Nanobody mutations against a DUF5780 domain-containing protein

The target is a DUF5780 domain-containing protein: MYPDLLSAVAKNNSAKEIKRIMIGFVAWDEAGNPVKLKANFDIHKDYYFSAESDELSMKPGDEYGRKNGLPLDAKVKVASFKAIVEQYEDVDGKIWDNPELREFNKVYVGKKLSEIENVDKYIYE

The starting nanobody, numbered sequentially like the target: QVQLVESGGGLVQAGDSLRLSCAASGRTDSIKKIGWFRQAPGKERERVASINAKGTSIDYADSVKGRFTISRDNAKRTLYLQMNTLKPEDTAVYYCAALTKQNVMYWGQGTQVTVSS

Backbone model:
Amino acid sequence: MYPDLLSAVAKNNSAKEIKRIMIGFVAWDEAGNPVKLKANFDIHKDYYFSAESDELSMKPGDEYGRKNGLPLDAKVKVASFKAIVEQYEDVDGKIWDNPELREFNKVYVGKKLSEIENVDKYIYE
Amino acid sequence: QVQLVESGGGLVQAGDSLRLSCAASGRTDSIKKIGWFRQAPGKERERVASINAKGTSIDYADSVKGRFTISRDNAKRTLYLQMNTLKPEDTAVYYCAALTKQNVMYWGQGTQVTVSS
């Protein structure tokens, strides 16, 4: 049984309303091999997929992403995944870039699960 | 907050044409991509054709290129799929689907297309 949606919940811990958020995904198959992700409407596959959600109204304390994320193409079979908030933009146009993104990419992107020492790292923030 | 209703399916013979319609309502201004998917019995759902909100990017599955044409009537908020030279292999339930700017997928209930040999 494989999911048809990858999603992660992000919480707005800032003092400003967030209008745009980018969440990245990496995934593995049942054998622990990295999977190239493809959304339903996209033609490209990659081991890292960035989903941009725009025109949001995430007030301070609001959560987003439970039903939003990466709607998987039916041919993509995922057994496990990790997500990271790449970036968000507040209503004033100020952009926050996640400083952990580079390390996340080094650790997870294109790597077998067997090559990763700590696979329980939580997503977001 | 997007509703999609398909129509126009039916039983036809190989070589015939059909035109599917998808009426969109609700927050349709939030749609960034809309398209047609299909699922044949025992097979996984597949993208048939899609078009972005501006109409500047149109993609087709290789199996339907040259035979199917996707188009929009923005005034009626309706998406069309013109299916020409139908083959038994085109038999499937056809779904209209939309992806919003918030990355929410909405699906119609589907319309059956059956192509007899």

All structures and effects on binding described here are computed predictions, not laboratory measurements.

1. The first step changes L to D at position 99, in the nanobody's CDR3 loop, where leucine rests against the target's F41. The variant ranks worse than the starting design, which remains the baseline. It has no reliable predicted placement on the target. A short, charged side chain is probably a poor partner for a nonpolar ring.

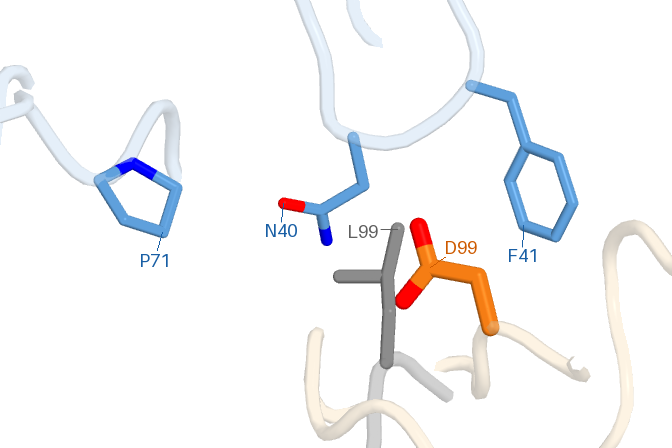
L to D at position 99 near target N40, F41 and P71, with the old side chain gray, the new one orange and target residues blue. Dashes in these pictures mark polar contacts in a single prediction; a bond that most other predictions lack is treated as absent in the text.

2. The same leucine beside target F41 now becomes aromatic: L to Y at position 99. This ranks lower, and the docking is again uncertain. Aromatic rings often pair well, but tyrosine may be too bulky here. Together, the two substitutions suggest a need for a nonpolar side chain of moderate size.

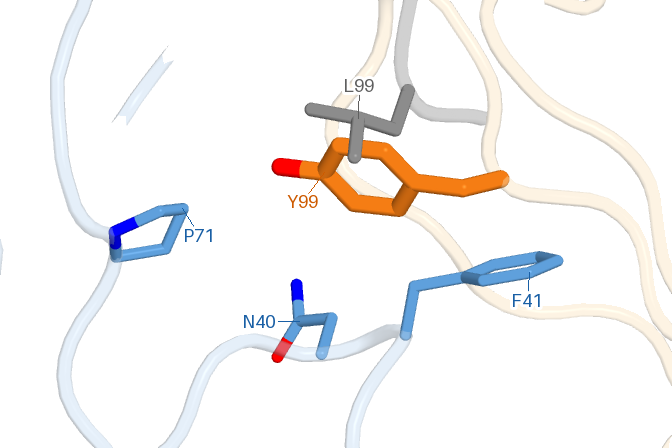
L to Y at position 99, with target N40, F41 and P71.

3. Further along CDR3 comes V to L at position 104, where valine only grazes target N68. The result is a predicted gain, and this variant becomes the baseline. Leucine lies against both K67 and N68 of the target. Its extra carbon probably supplies the reach that valine lacks; even a charged residue such as lysine offers a nonpolar stem to lean on.

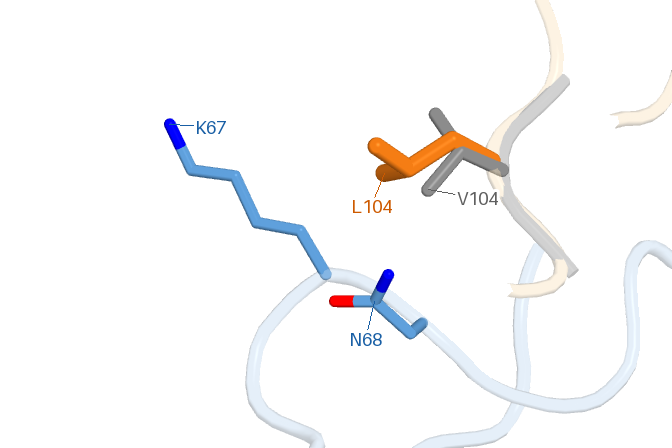
V to L at position 104, with target K67 and N68.

4. Two CDR1 mutations come together, K to W at position 33 and I to W at position 34. The lysine lies against target F41 and, in the starting design, forms a salt bridge with target D42; the isoleucine just brushes F41. The pair is computed to be unfavorable and is dropped. No dependable binding geometry emerges. Crowding or the lost positive charge could be responsible, and neither mutation can be blamed individually.

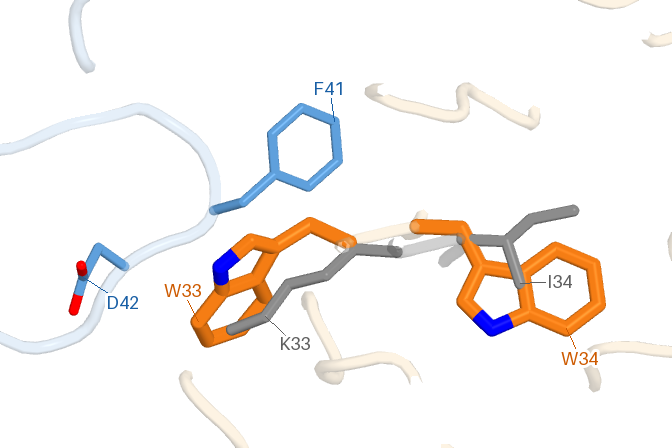
K to W at position 33 and I to W at position 34, with target F41 and D42.

5. Back in CDR3, the mutation is K to R at position 101. Lysine contacts target E55, forming a salt bridge, while its backbone hydrogen-bonds to that of target D54. The ranking is essentially unchanged, so the baseline keeps lysine. Arginine preserves the backbone bond and makes contact and salt bridges with both acids, and nanobody D59 newly meets target I43. Either positive residue seems adequate, and added contacts need not improve a design.

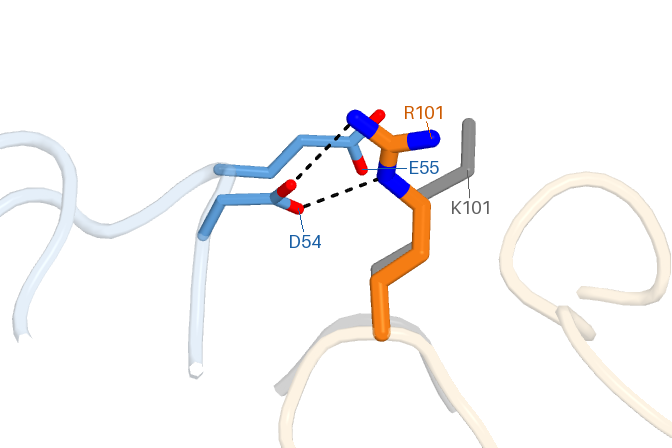
K to R at position 101, with target D54 and E55.

6. In CDR2, the step is G to D at position 55, a nanobody residue with no lasting contact to the target. The variant ranks higher and becomes the baseline. Aspartate makes no steady contact either, and nanobody L104 loses its contact with target N68. The contacts do not explain the gain, although replacing flexible glycine might steady the loop.

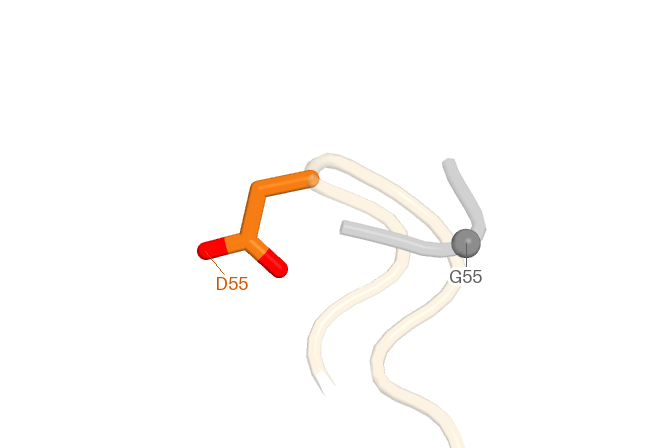
G to D at position 55, with the old nanobody overlaid on the new pose and no target residue close enough to draw.

7. Next is Q to S at position 102 in CDR3. Glutamine hydrogen-bonds to the backbone of target D54 and rests against target L56, while its own backbone bonds to target Y64 and N68. A large predicted loss follows, and glutamine stays. The nanobody can no longer be placed with confidence. Serine is polar too, but is probably too short to reach the target backbone or cover L56.

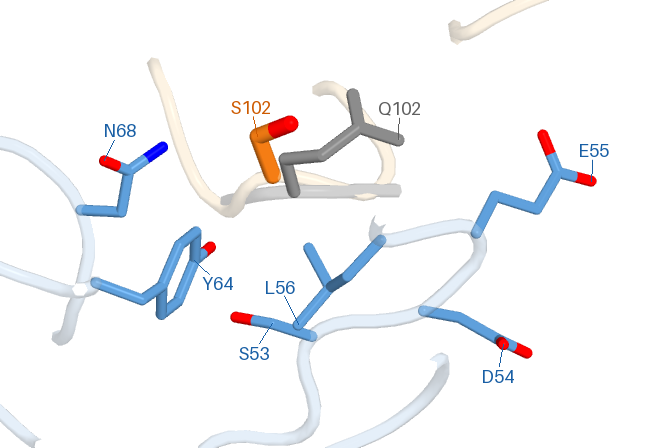
Q to S at position 102, overlaid on the earlier pose, with target S53, D54, E55, L56, Y64 and N68.

8. At the base of CDR3, alanine makes only marginal contact with target F41, and the mutation is A to V at position 97. It ranks worse and is not kept. Yet valine does settle against F41, and nanobody L104 regains target N68. These contacts do not account for the loss; possibly the branched side chain strains an already well-filled space.

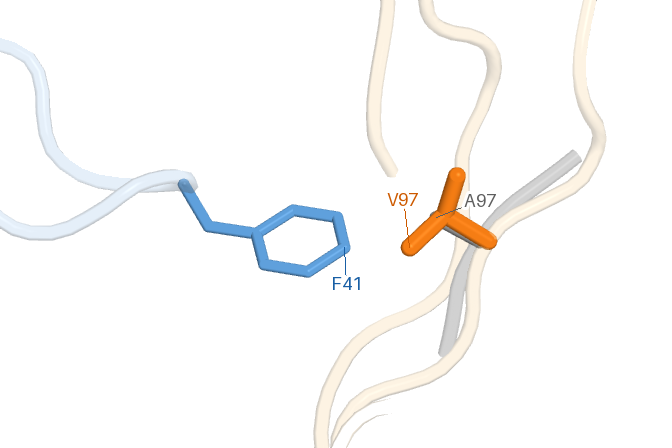
A to V at position 97, with target F41.

9. This step tries Q to K at position 102, replacing the glutamine that engages target D54, L56, Y64 and N68. The variant ranks far lower and is discarded, with no trustworthy arrangement of the complex. Lysine has length and a charge suited to the nearby acids, but lacks the amide, which can both donate and accept hydrogen bonds. Taken with serine, this suggests that reach and bonding geometry both matter.

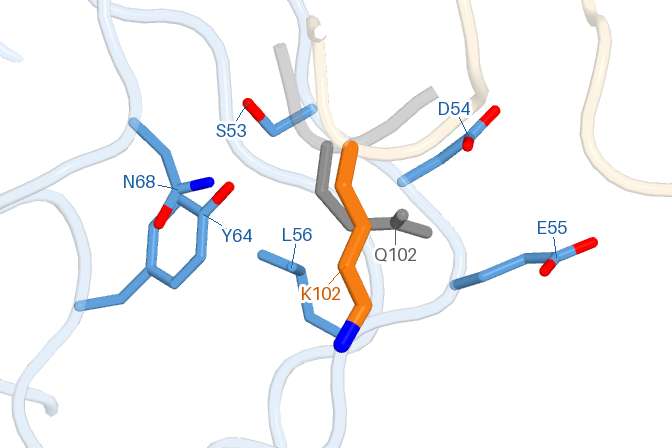
Q to K at position 102, with target S53, D54, E55, L56, Y64 and N68.

10. The neighboring CDR3 mutation is N to G at position 103. Asparagine hydrogen-bonds to the target's E52 backbone and to its S53. The change is computed to be strongly unfavorable, so the baseline stands. The predicted docking becomes unreliable. Glycine removes the side chain that bonds to this target strand, and may also loosen the loop.

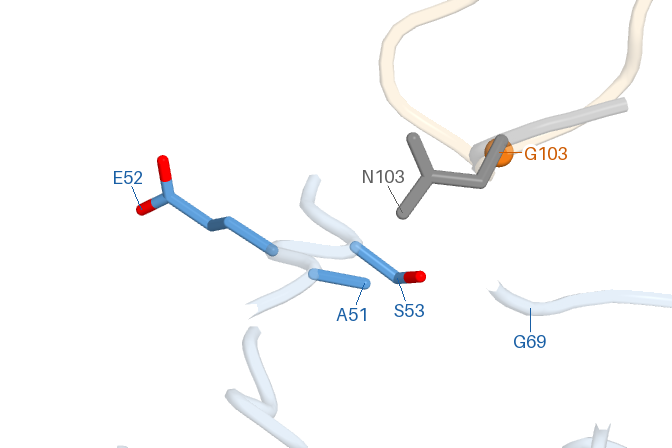
N to G at position 103, with target A51, E52, S53 and G69.

11. This step combines D to G at position 55 with M to Q at position 105 in CDR3. The aspartate has no steady target partner, whereas methionine nestles against target N40, F41 and P71. The combination ranks lower and is set aside. Glycine remains out of contact; glutamine hydrogen-bonds to N40 and keeps P71 but loses F41. Nanobody S50 also leaves F41, while nanobody D59 and L104 pick up target I43 and N68, respectively. Reduced cover of F41 may hurt, but undoing step 6 could also explain the loss.

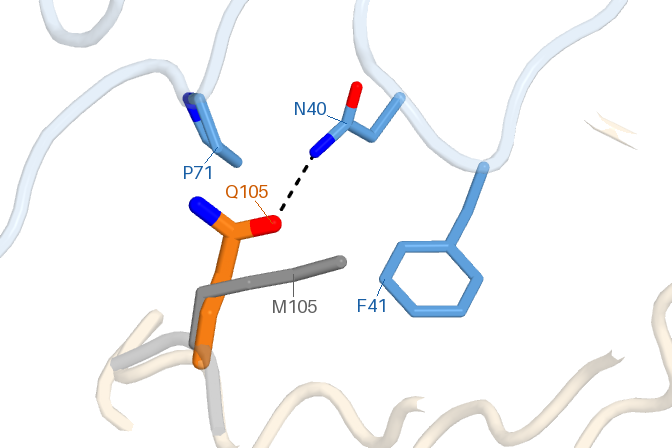
M to Q at position 105, with target N40, F41 and P71.

12. The methionine touching target N40, F41 and P71 now changes alone, M to W at position 105. The predicted loss is large, and methionine is retained. No convincing placement is found for this variant. Tryptophan is largely nonpolar, but its rigid double ring probably cannot fit where a slender, flexible chain does.

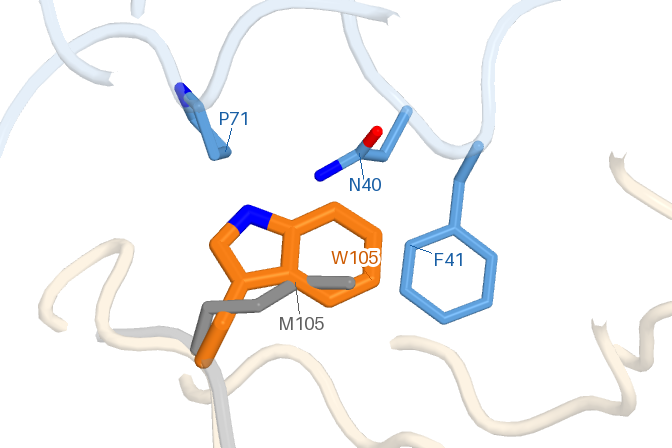
M to W at position 105, overlaid on the earlier pose, with target N40, F41 and P71.

13. Here N to K at position 103 accompanies M to L at position 105. The asparagine bonds to target E52 and S53, and the methionine touches target N40, F41 and P71. The variant ranks much worse, leaving the baseline unchanged, and its position on the target is uncertain. Lysine may miss the amide's hydrogen bonds, or branched leucine may fit poorly; this step cannot separate the two.

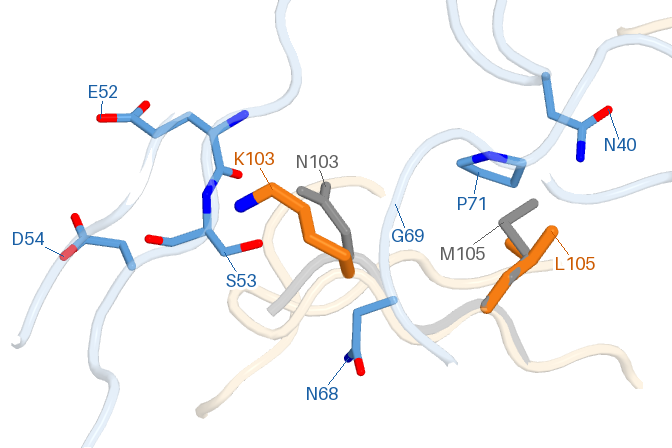
N to K at position 103 and M to L at position 105, overlaid on the earlier pose, with target N40, E52, S53, D54, N68, G69 and P71.

14. This step pairs K to R at position 101 with N to Q at position 103. Lysine holds target D54 through the backbone and E55 through a salt bridge, while asparagine bonds to target E52 and S53. The pair is computed to be favorable, and both mutations enter the baseline. Arginine again bridges both acids. Glutamine trades asparagine's bonds for one to the target's G69 backbone and lies along target A51, E52, S53 and N68, which nanobody L104 also touches again. Arginine alone was neutral in step 5, hinting that the longer amide matters, but glutamine is never tested alone and the two may cooperate.

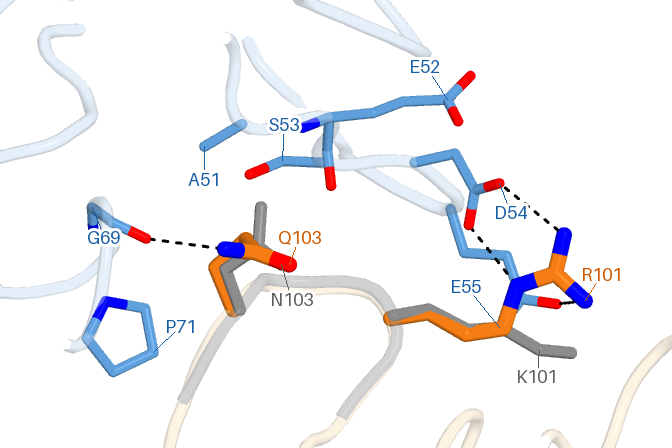
K to R at position 101 and N to Q at position 103, with target A51, E52, S53, D54, E55, G69 and P71.

15. The new arginine, salt-bridged to target D54 and E55, is exchanged: R to I at position 101. This ranks far lower, so arginine stays. Isoleucine keeps the backbone bond to D54 and touches E55, but the salt bridges vanish, as does the bond from nanobody Q102 to the D54 backbone. Losing the charge probably hurts, and branching close to the backbone may disturb the neighboring residue.

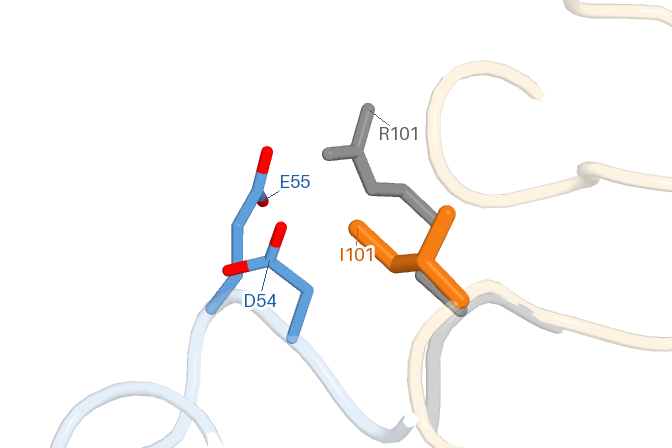
R to I at position 101, with target D54 and E55.

16. The same arginine beside target D54 and E55 undergoes R to F at position 101. The outcome is a predicted loss, milder than with isoleucine, and the baseline holds. Phenylalanine keeps the backbone bond and lies against both acids without salt bridges, while nanobody Q103 loses target N68. The ring seems to replace some of arginine's surface contact, but cannot replace its charge.

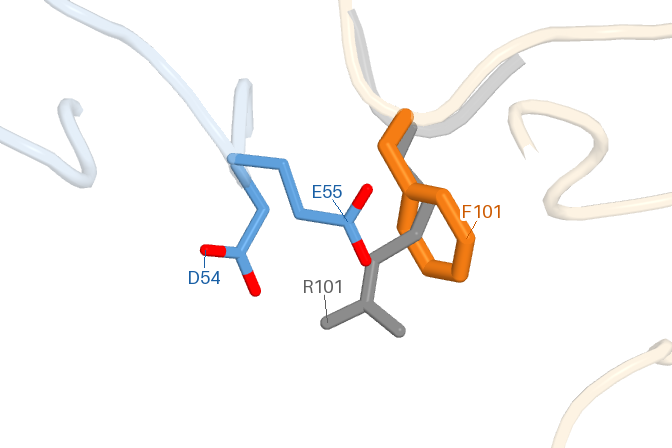
R to F at position 101, with target D54 and E55.

17. This step makes M to Y at position 105, where methionine meets target N40, F41 and P71. The variant ranks much lower and is dropped, with no well-defined docking. As with tryptophan, a stiff aromatic side chain appears too bulky for this spot.

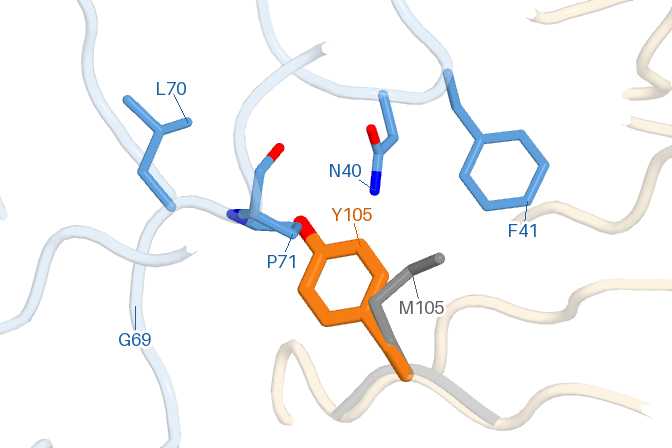
M to Y at position 105, overlaid on the earlier pose, with target N40, F41, G69, L70 and P71.

The best design is the baseline from step 14: QVQLVESGGGLVQAGDSLRLSCAASGRTDSIKKIGWFRQAPGKERERVASINAKDTSIDYADSVKGRFTISRDNAKRTLYLQMNTLKPEDTAVYYCAALTRQQLMYWGQGTQVTVSS

It carries V to L at position 104, G to D at position 55, K to R at position 101 and N to Q at position 103. It ranks far better than the start, and its predicted interface is moderately confident.

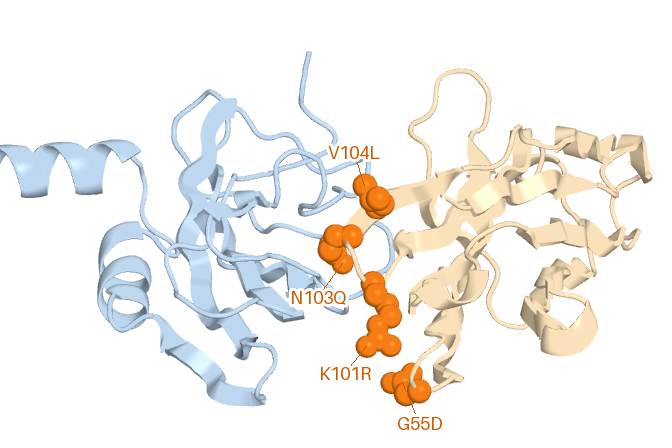
The final complex, with the target pale blue, the nanobody pale orange and side chains that differ from the start as orange spheres.

The predictions favor a binder that surrounds target F41 without crowding it. Nanobody K33, F37, R47, S50, L99 and M105 provide that enclosure, with leucine preferred at 99, flexible methionine at 105 and small alanine at nearby 97. Salt bridges from nanobody K33 to target D42 and nanobody E44 to target K77 flank it, although their value is not tested in isolation.

Along the rest of CDR3, the predictions favor a positive side chain at 101 facing target D54 and E55, glutamine at 102 and an amide at 103 for bonding to the target backbone, and leucine at 104 reaching target K67 and N68. Aspartate at nanobody position 55 is favored without a direct contact. They argue against aromatics at 99 or 105, a negative charge at 99, a nonpolar residue at 101, and losing either amide at 102 or 103.